Researcher: The target is a toxin from Deltaproteobacteria, possibly a single domain of it: MEFEWDSEKSRFNKIKHDVSFEEAIAVWENIHMEVRNLAHSEDTEKRSATMGWIGKKLYVVIWTKRKNKIRIISVRRAREREEAIFFKKVQE

The starting nanobody, numbered sequentially rather than by an antibody scheme, is: DVQLQASGGGSVQAGGSLRLSCVASQNIDSFGYMGWYRQVPGSQRERVALIFKKYATAAGSVEGRFTISRDNAKNSIYLQMNNLKPEDSAVYYCRAYLYRTYWGQGTQVTVSS

A model of the two together, with the target as the first chain:
Amino acid sequence: MEFEWDSEKSRFNKIKHDVSFEEAIAVWENIHMEVRNLAHSEDTEKRSATMGWIGKKLYVVIWTKRKNKIRIISVRRAREREEAIFFKKVQE
Amino acid sequence: DVQLQASGGGSVQAGGSLRLSCVASQNIDSFGYMGWYRQVPGSQRERVALIFKKYATAAGSVEGRFTISRDNAKNSIYLQMNNLKPEDSAVYYCRAYLYRTYWGQGTQVTVSS
């Protein structure tokens, strides 16, 4: 699995959310859940979300597929409702 | 260096109960999540239960029979195993995640009919 990103956006994400896109790769290294093709429009790139752990916290990574790479767009802490959904899905 | 020590396994007749314990070498509030896994020879480890914050869940195959819990004061998690069946026989491992996965050495559970 190969990743790419805009280095300045990763730096801003680290300032704003205390997590860089390099750190965000960790969400795929453990228990995680994905929702693909979030975008409705056919003429724009489709976005997907992956929820997983970085350290002791649950995060949401927004990404799109570019050829054979995952392009990371943003990373933030999962909200309480998202945590609840994650844990219900793991139960199933 | 994180160490996990699982104990409480043993032999029991079907319908019986066992309680597994896993003691961590550090405060368990420092982990992202913890859980219990089991493995029979020739198979991959399967998830049995997870605990994270207020969320505690068990896999469908053991739902209603197994309960995961924790005691932060003792740096421990537990697996209460009720109404045991021969198919529950396996080596049980505790797991903790914090930037990487840590495994205990495992404890054998054997359920005879």

Modeller: All the structures and binding effects we discuss are computed predictions, not measurements.

Researcher: Binder Y97 rests against target N30 and W53, and binder L98 against target G55 and K56. If we change Y to D at position 97 and L to M at position 98, both in CDR3, do we lose affinity?

Modeller: Yes, predicted affinity falls sharply, and no reliable pose emerges. Putting a charge where a ring meets target W53 may be costly, but the two replacements aren't separated.

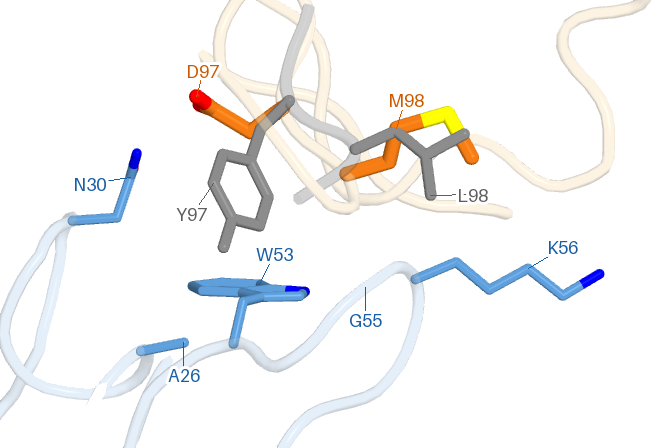
Replacements D97 and M98 laid onto the earlier pose near target N30, W53, G55 and K56, with old side chains gray, new ones orange and target residues blue. Each close-up shows one of several predicted models, with close polar atoms joined by dashes; the text counts only contacts that most of the models share.

Researcher: Binder S30 grazes target K56, and binder Y99 lies against target G55. Predict the consequence of S to D at position 30 and Y to D at position 99 for target engagement.

Modeller: Probably little change, so the starting design remains the incumbent. D30 still grazes K56, while D99 finds no steady contact. A new salt bridge from binder K54 to target E80 may offset lost CDR3 contacts.

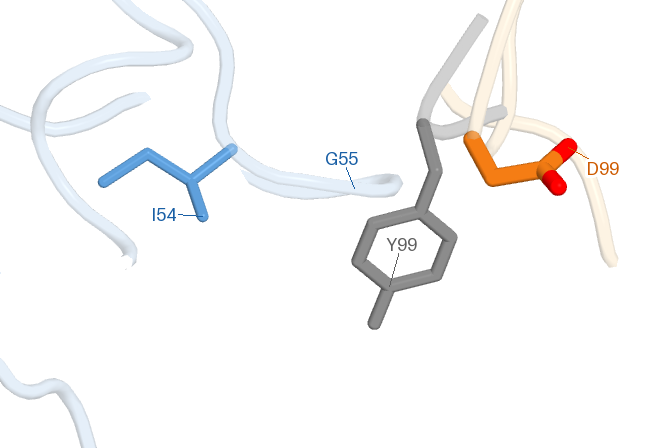
Y to D at position 99, with target I54 and G55.

Researcher: In CDR2, Y55 contacts target helix residues E83, A84 and F87, and binder T57 contacts F87 and Q91. Will Y to L at position 55 with T to A at position 57 make binding worse?

Modeller: No, it is predicted to bind better and becomes the incumbent. Both keep their partners, A57 adds target V90, and binder G60 gains a backbone hydrogen bond with target Q91. Smaller nonpolar side chains may let the helix settle closer.

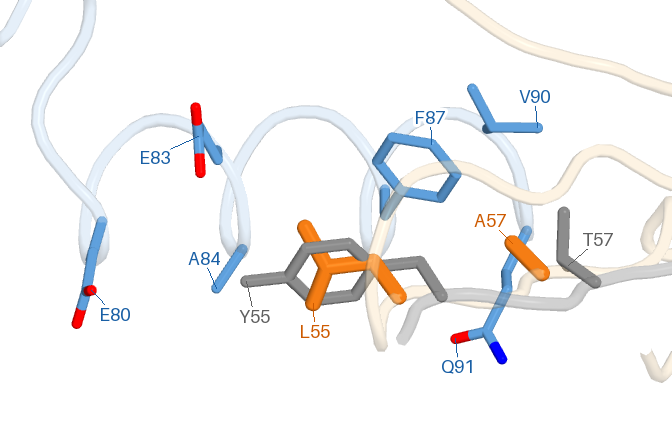
Replacements L55 and A57 with target E83, A84, F87, V90 and Q91.

Researcher: G32 in CDR1 lightly touches target W53, G55 and K56. If we change G to Y at position 32, do we lose affinity?

Modeller: Yes, predicted affinity drops steeply. No convincing complex forms, perhaps because there is no room for a ring.

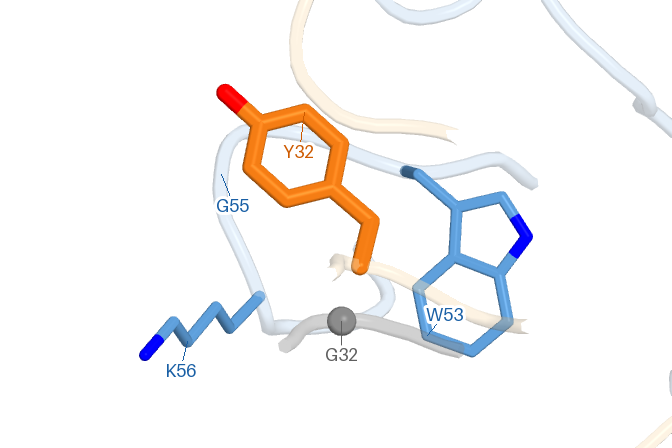
G to Y at position 32, with target W53, G55 and K56.

Researcher: Binder L55 sits on target E83, A84 and F87, and binder A56 skims F87. What do you predict for L to I at position 55 with A to L at position 56?

Modeller: Probably far weaker engagement, with no dependable pose. Either isoleucine's branching near the backbone or the added bulk at 56 could spoil the fit.

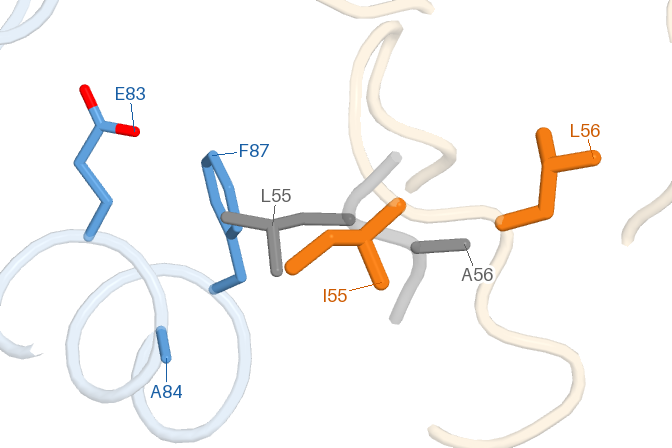
Replacements I55 and L56 with target E83, A84 and F87.

Researcher: Binder I51 hardly reaches target F87, while binder A57 nestles against F87, V90 and Q91. Will I to L at position 51 with A to L at position 57 make binding worse?

Modeller: Yes, far worse in the prediction, and the pose is uncertain. Leucine at 57 may crowd the helix, though the change at 51 could also disturb the nanobody itself.

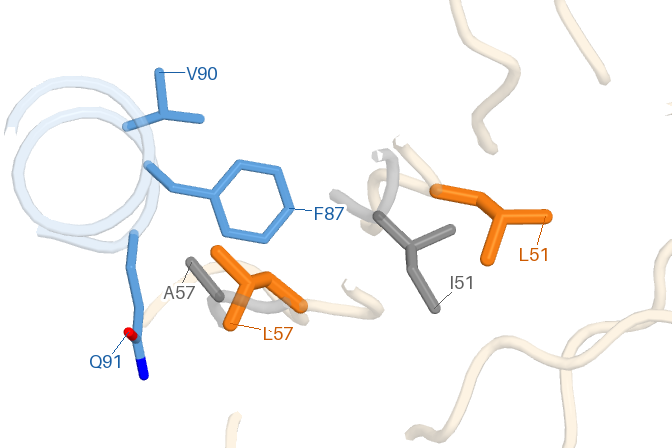
Replacements L51 and L57 with target F87, V90 and Q91.

Researcher: If we change only Y to R at position 97, giving up the ring against target N30 and W53, do we lose affinity?

Modeller: Yes, predicted affinity falls. R97 hydrogen-bonds to the backbone of target G55, but binder L98 and Y99 lose their packing on that loop. The new bond apparently cannot replace the ring.

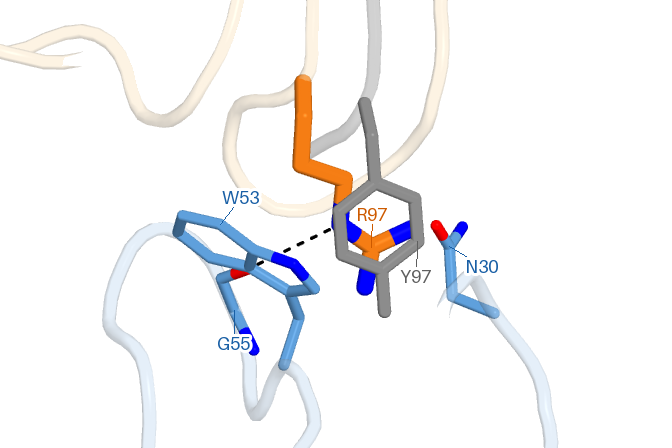
Y to R at position 97, with target N30, W53 and G55.

Researcher: Binder A58 brushes target V90 and Q91, and binder R95 brushes target N30 and I31. Predict the consequence of A to L at position 58 with R to Y at position 95.

Modeller: Probably no real change in engagement, so the incumbent stays. Both new residues remain peripheral. Binder Y97 gains a hydrogen bond to target N30, perhaps compensating for those that binder Y33 and G60 lose.

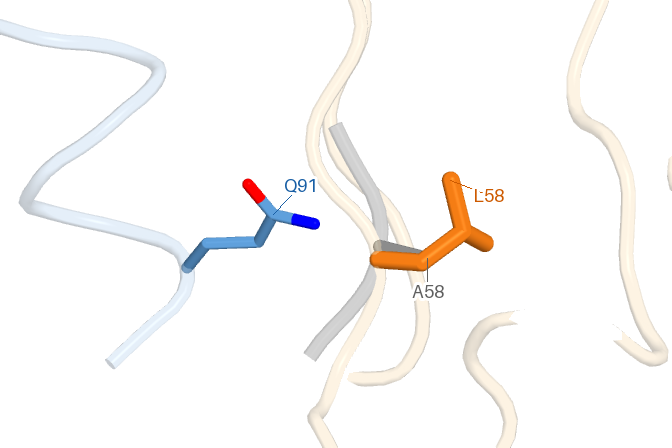
A to L at position 58, with target Q91.

Researcher: In the incumbent, T101 of CDR3 only just reaches target N30. Is the variant with T to I at position 101 going to bind worse?

Modeller: No, it is expected to bind better, and we carry it forward. I101 itself hardly contacts N30, but binder R95 now hydrogen-bonds to that residue, and binder Y97 reaches target G55. The benefit looks indirect, possibly through the positioning of CDR3.

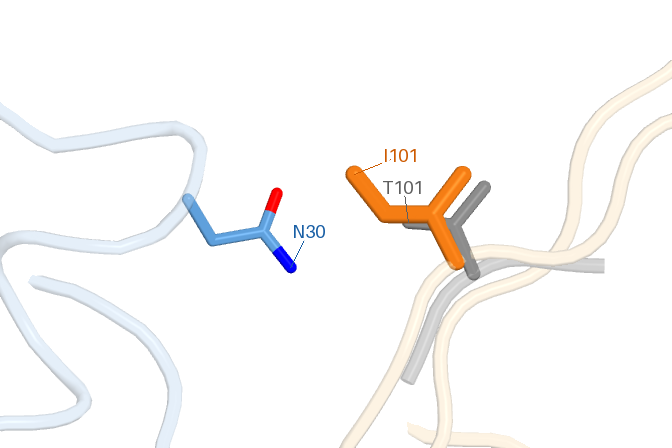
T to I at position 101, with target N30.

Researcher: Binder S30 has only glancing contact with target K56. If we change S to G at position 30, do we lose affinity?

Modeller: Yes, the predicted loss is large, with no trustworthy pose. Glycine may loosen CDR1, but the contacts don't explain it.

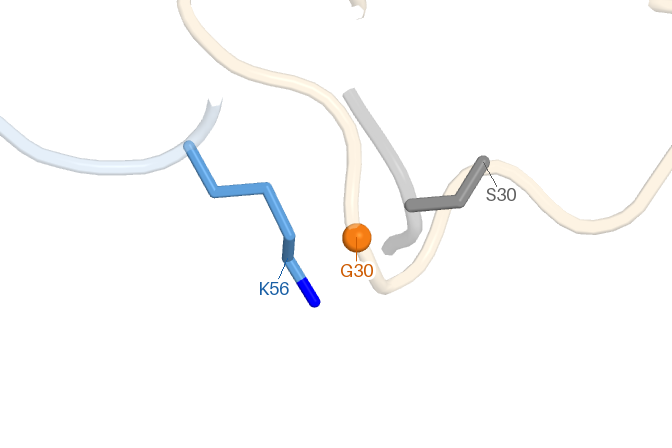
S to G at position 30, laid onto the earlier pose near target K56.

Researcher: Binder A57 lies against target F87 and Q91, and binder I101 skims target N30. Predict the consequence of A to T at position 57 with I to S at position 101.

Modeller: Probably much weaker engagement. T57 adds a hydrogen bond to F87's backbone and S101 stays marginal, but binder G60 and R95 lose their hydrogen bonds. Those arrived with the earlier improvements, so both replacements may contribute.

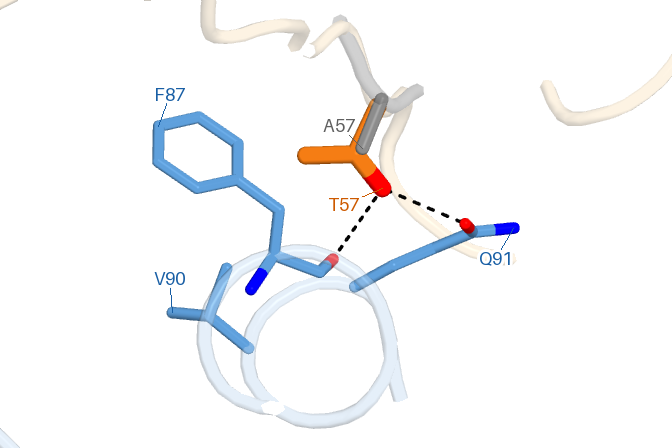
A to T at position 57, with target F87, V90 and Q91.

Researcher: Binder Y97 now contacts target N30, W53 and G55. Is the variant with Y to F at position 97 going to bind worse?

Modeller: Yes, modelled binding is far worse. F97 keeps N30 and W53 but loses G55, and several CDR2 contacts shift. The hydroxyl seems to matter as well as the ring, perhaps for seating the whole binder.

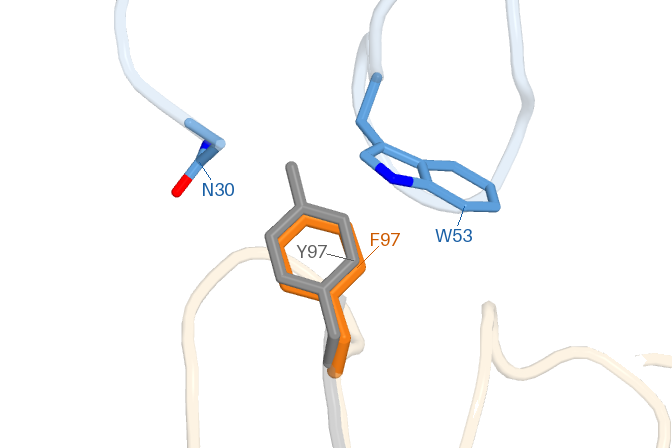
Y to F at position 97 near target N30 and W53, with the old binder laid onto the new pose.

Researcher: Binder L55 covers target E83, A84 and F87, with binder A56 at the edge of F87. If we change L to D at position 55 and A to W at position 56, do we lose affinity?

Modeller: Yes, computed affinity falls greatly, and no clear pose remains. Aspartate may repel E83, and tryptophan may be too large.

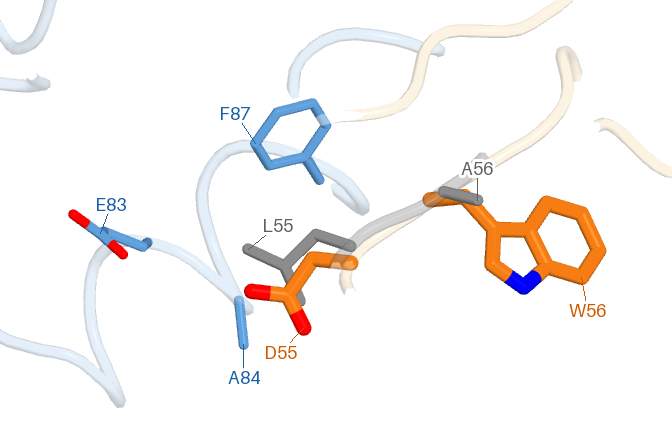
Replacements D55 and W56 with target E83, A84 and F87.

Researcher: What do you predict for S to Y at position 30, where the serine grazes target K56?

Modeller: Probably far weaker engagement, with no reliable placement of the binder. So faint a contact doesn't account for this.

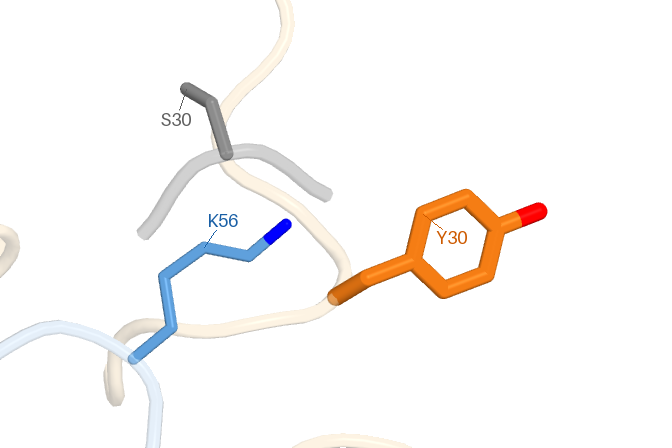
S to Y at position 30, laid onto the earlier pose near target K56.

Researcher: Binder G32 skims target W53, G55 and K56. Binder K53 forms a salt bridge with target E83, near the like charge of target R77. Will G to A at position 32 with K to S at position 53 make binding worse?

Modeller: Yes, it is predicted to be much worse. A32 fits against target W53 and K56, but S53 merely brushes K56, and binder L50 and F52 lose contacts. Losing the salt bridge plausibly outweighs any relief from repulsion, though A32 may share the blame.

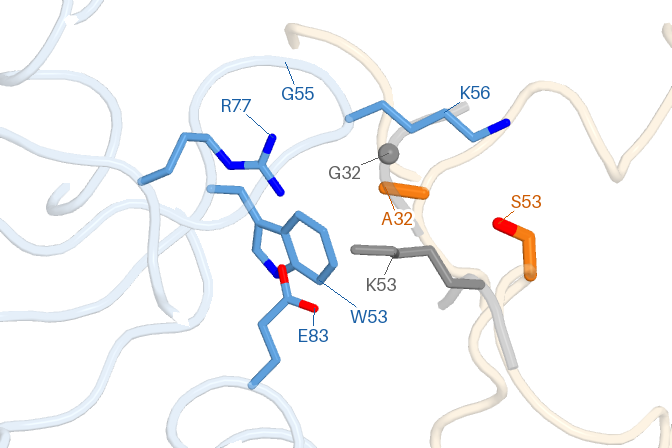
Replacements A32 and S53 with target W53, G55, K56, R77 and E83.

Researcher: Binder S30 grazes target K56, and binder F52 lies against target W53, L58, E83 and F87. If we change S to R at position 30 and F to Y at position 52, do we lose affinity?

Modeller: No, we gain predicted affinity, giving a new incumbent. R30 stays peripheral. Y52 keeps the ring's contacts, adds target K57, and hydrogen-bonds to target E83 and the backbone of target L58. The hydroxyl is a plausible cause, but this trial doesn't isolate it.

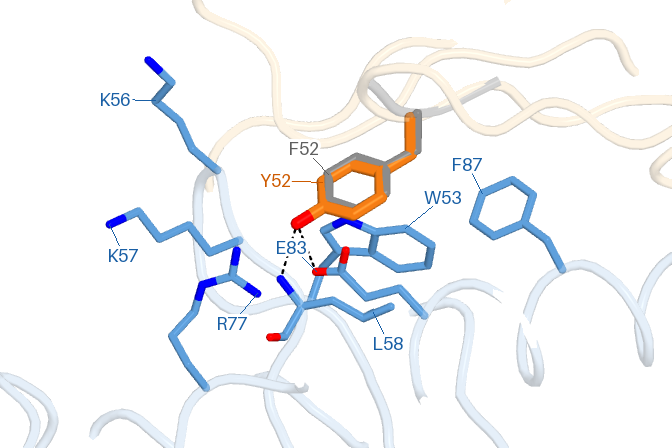
F to Y at position 52, with target W53, K57, L58, E83 and F87.

Researcher: Binder A58 lightly touches target V90 and Q91, as binder I101 does target N30. Predict the consequence of A to L at position 58 with I to P at position 101.

Modeller: Probably much weaker engagement. Binder L58 grazes Q91, P101 has no steady contact, and binder G60 loses its hydrogen bond, although binder R47 gains one. Leucine at 58 is tolerated in an earlier pairing, so I suspect proline distorts CDR3.

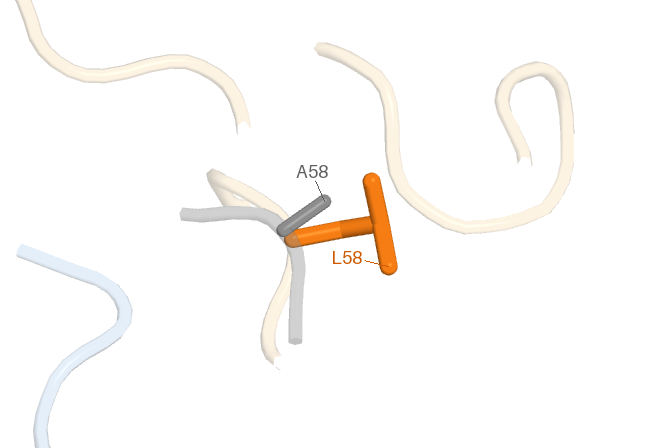
A to L at position 58, with no target residue near enough to draw.

Researcher: Binder R30 skims target K56, and binder L98 rests on target G55 and K56. Will R to L at position 30 with L to I at position 98 make binding worse?

Modeller: No, predicted binding is about equal, and the incumbent stays. Both keep the same contacts, suggesting that either branched nonpolar residue serves at 98.

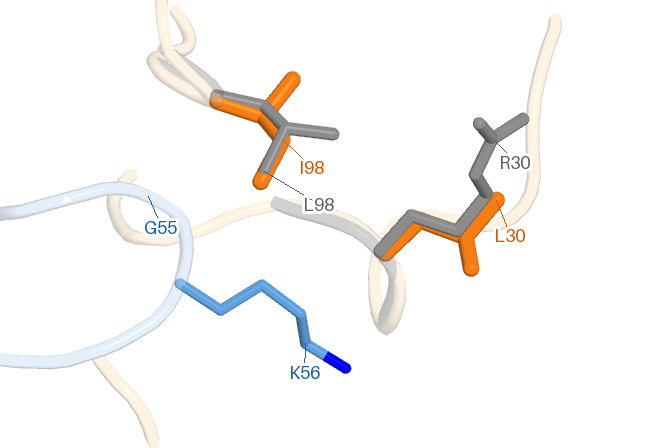
Replacements L30 and I98 with target G55 and K56.

Researcher: Which design is best overall?

Modeller: The one carrying R30, Y52, L55, A57 and I101. It has a confidently modelled interface and is predicted to bind far better than the start: DVQLQASGGGSVQAGGSLRLSCVASQNIDRFGYMGWYRQVPGSQRERVALIYKKLAAAAGSVEGRFTISRDNAKNSIYLQMNNLKPEDSAVYYCRAYLYRIYWGQGTQVTVSS

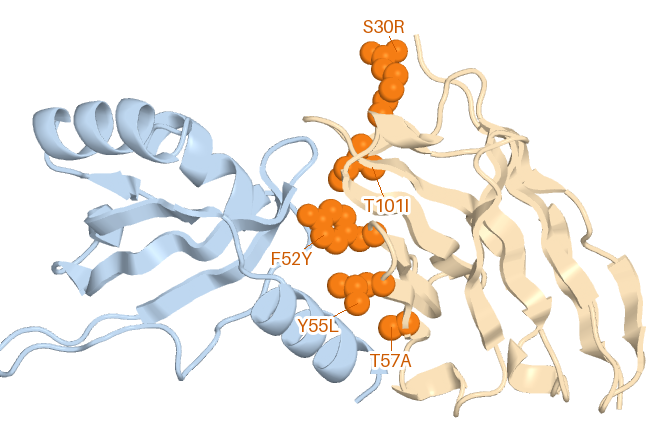
The whole final complex, with the target pale blue, the binder pale orange and side chains that differ from the start as orange spheres.

Researcher: What does this target want from a binder?

Modeller: The predictions favor a close CDR2 fit along the target helix from E83 to Q91. On the binder, that means tyrosine at 52 for packing and hydrogen bonds, lysine at 53 for the salt bridge, leucine at 55 and a small alanine at 57, with a backbone hydrogen bond from G60. These preferences come from paired replacements, so individual credit is uncertain.

Around target N30, I31 and W53, the favored design uses binder Y33 and Y97, supported by L50 and R95. Binder L98 covers target G55 and K56, while I101 appears to help indirectly.

The predictions argue against replacing binder Y97, even with phenylalanine, and against tyrosine at 32 or glycine or tyrosine at 30. More tentatively, avoid bulk at 56 or 57, negative charge at 55, and serine or proline at 101.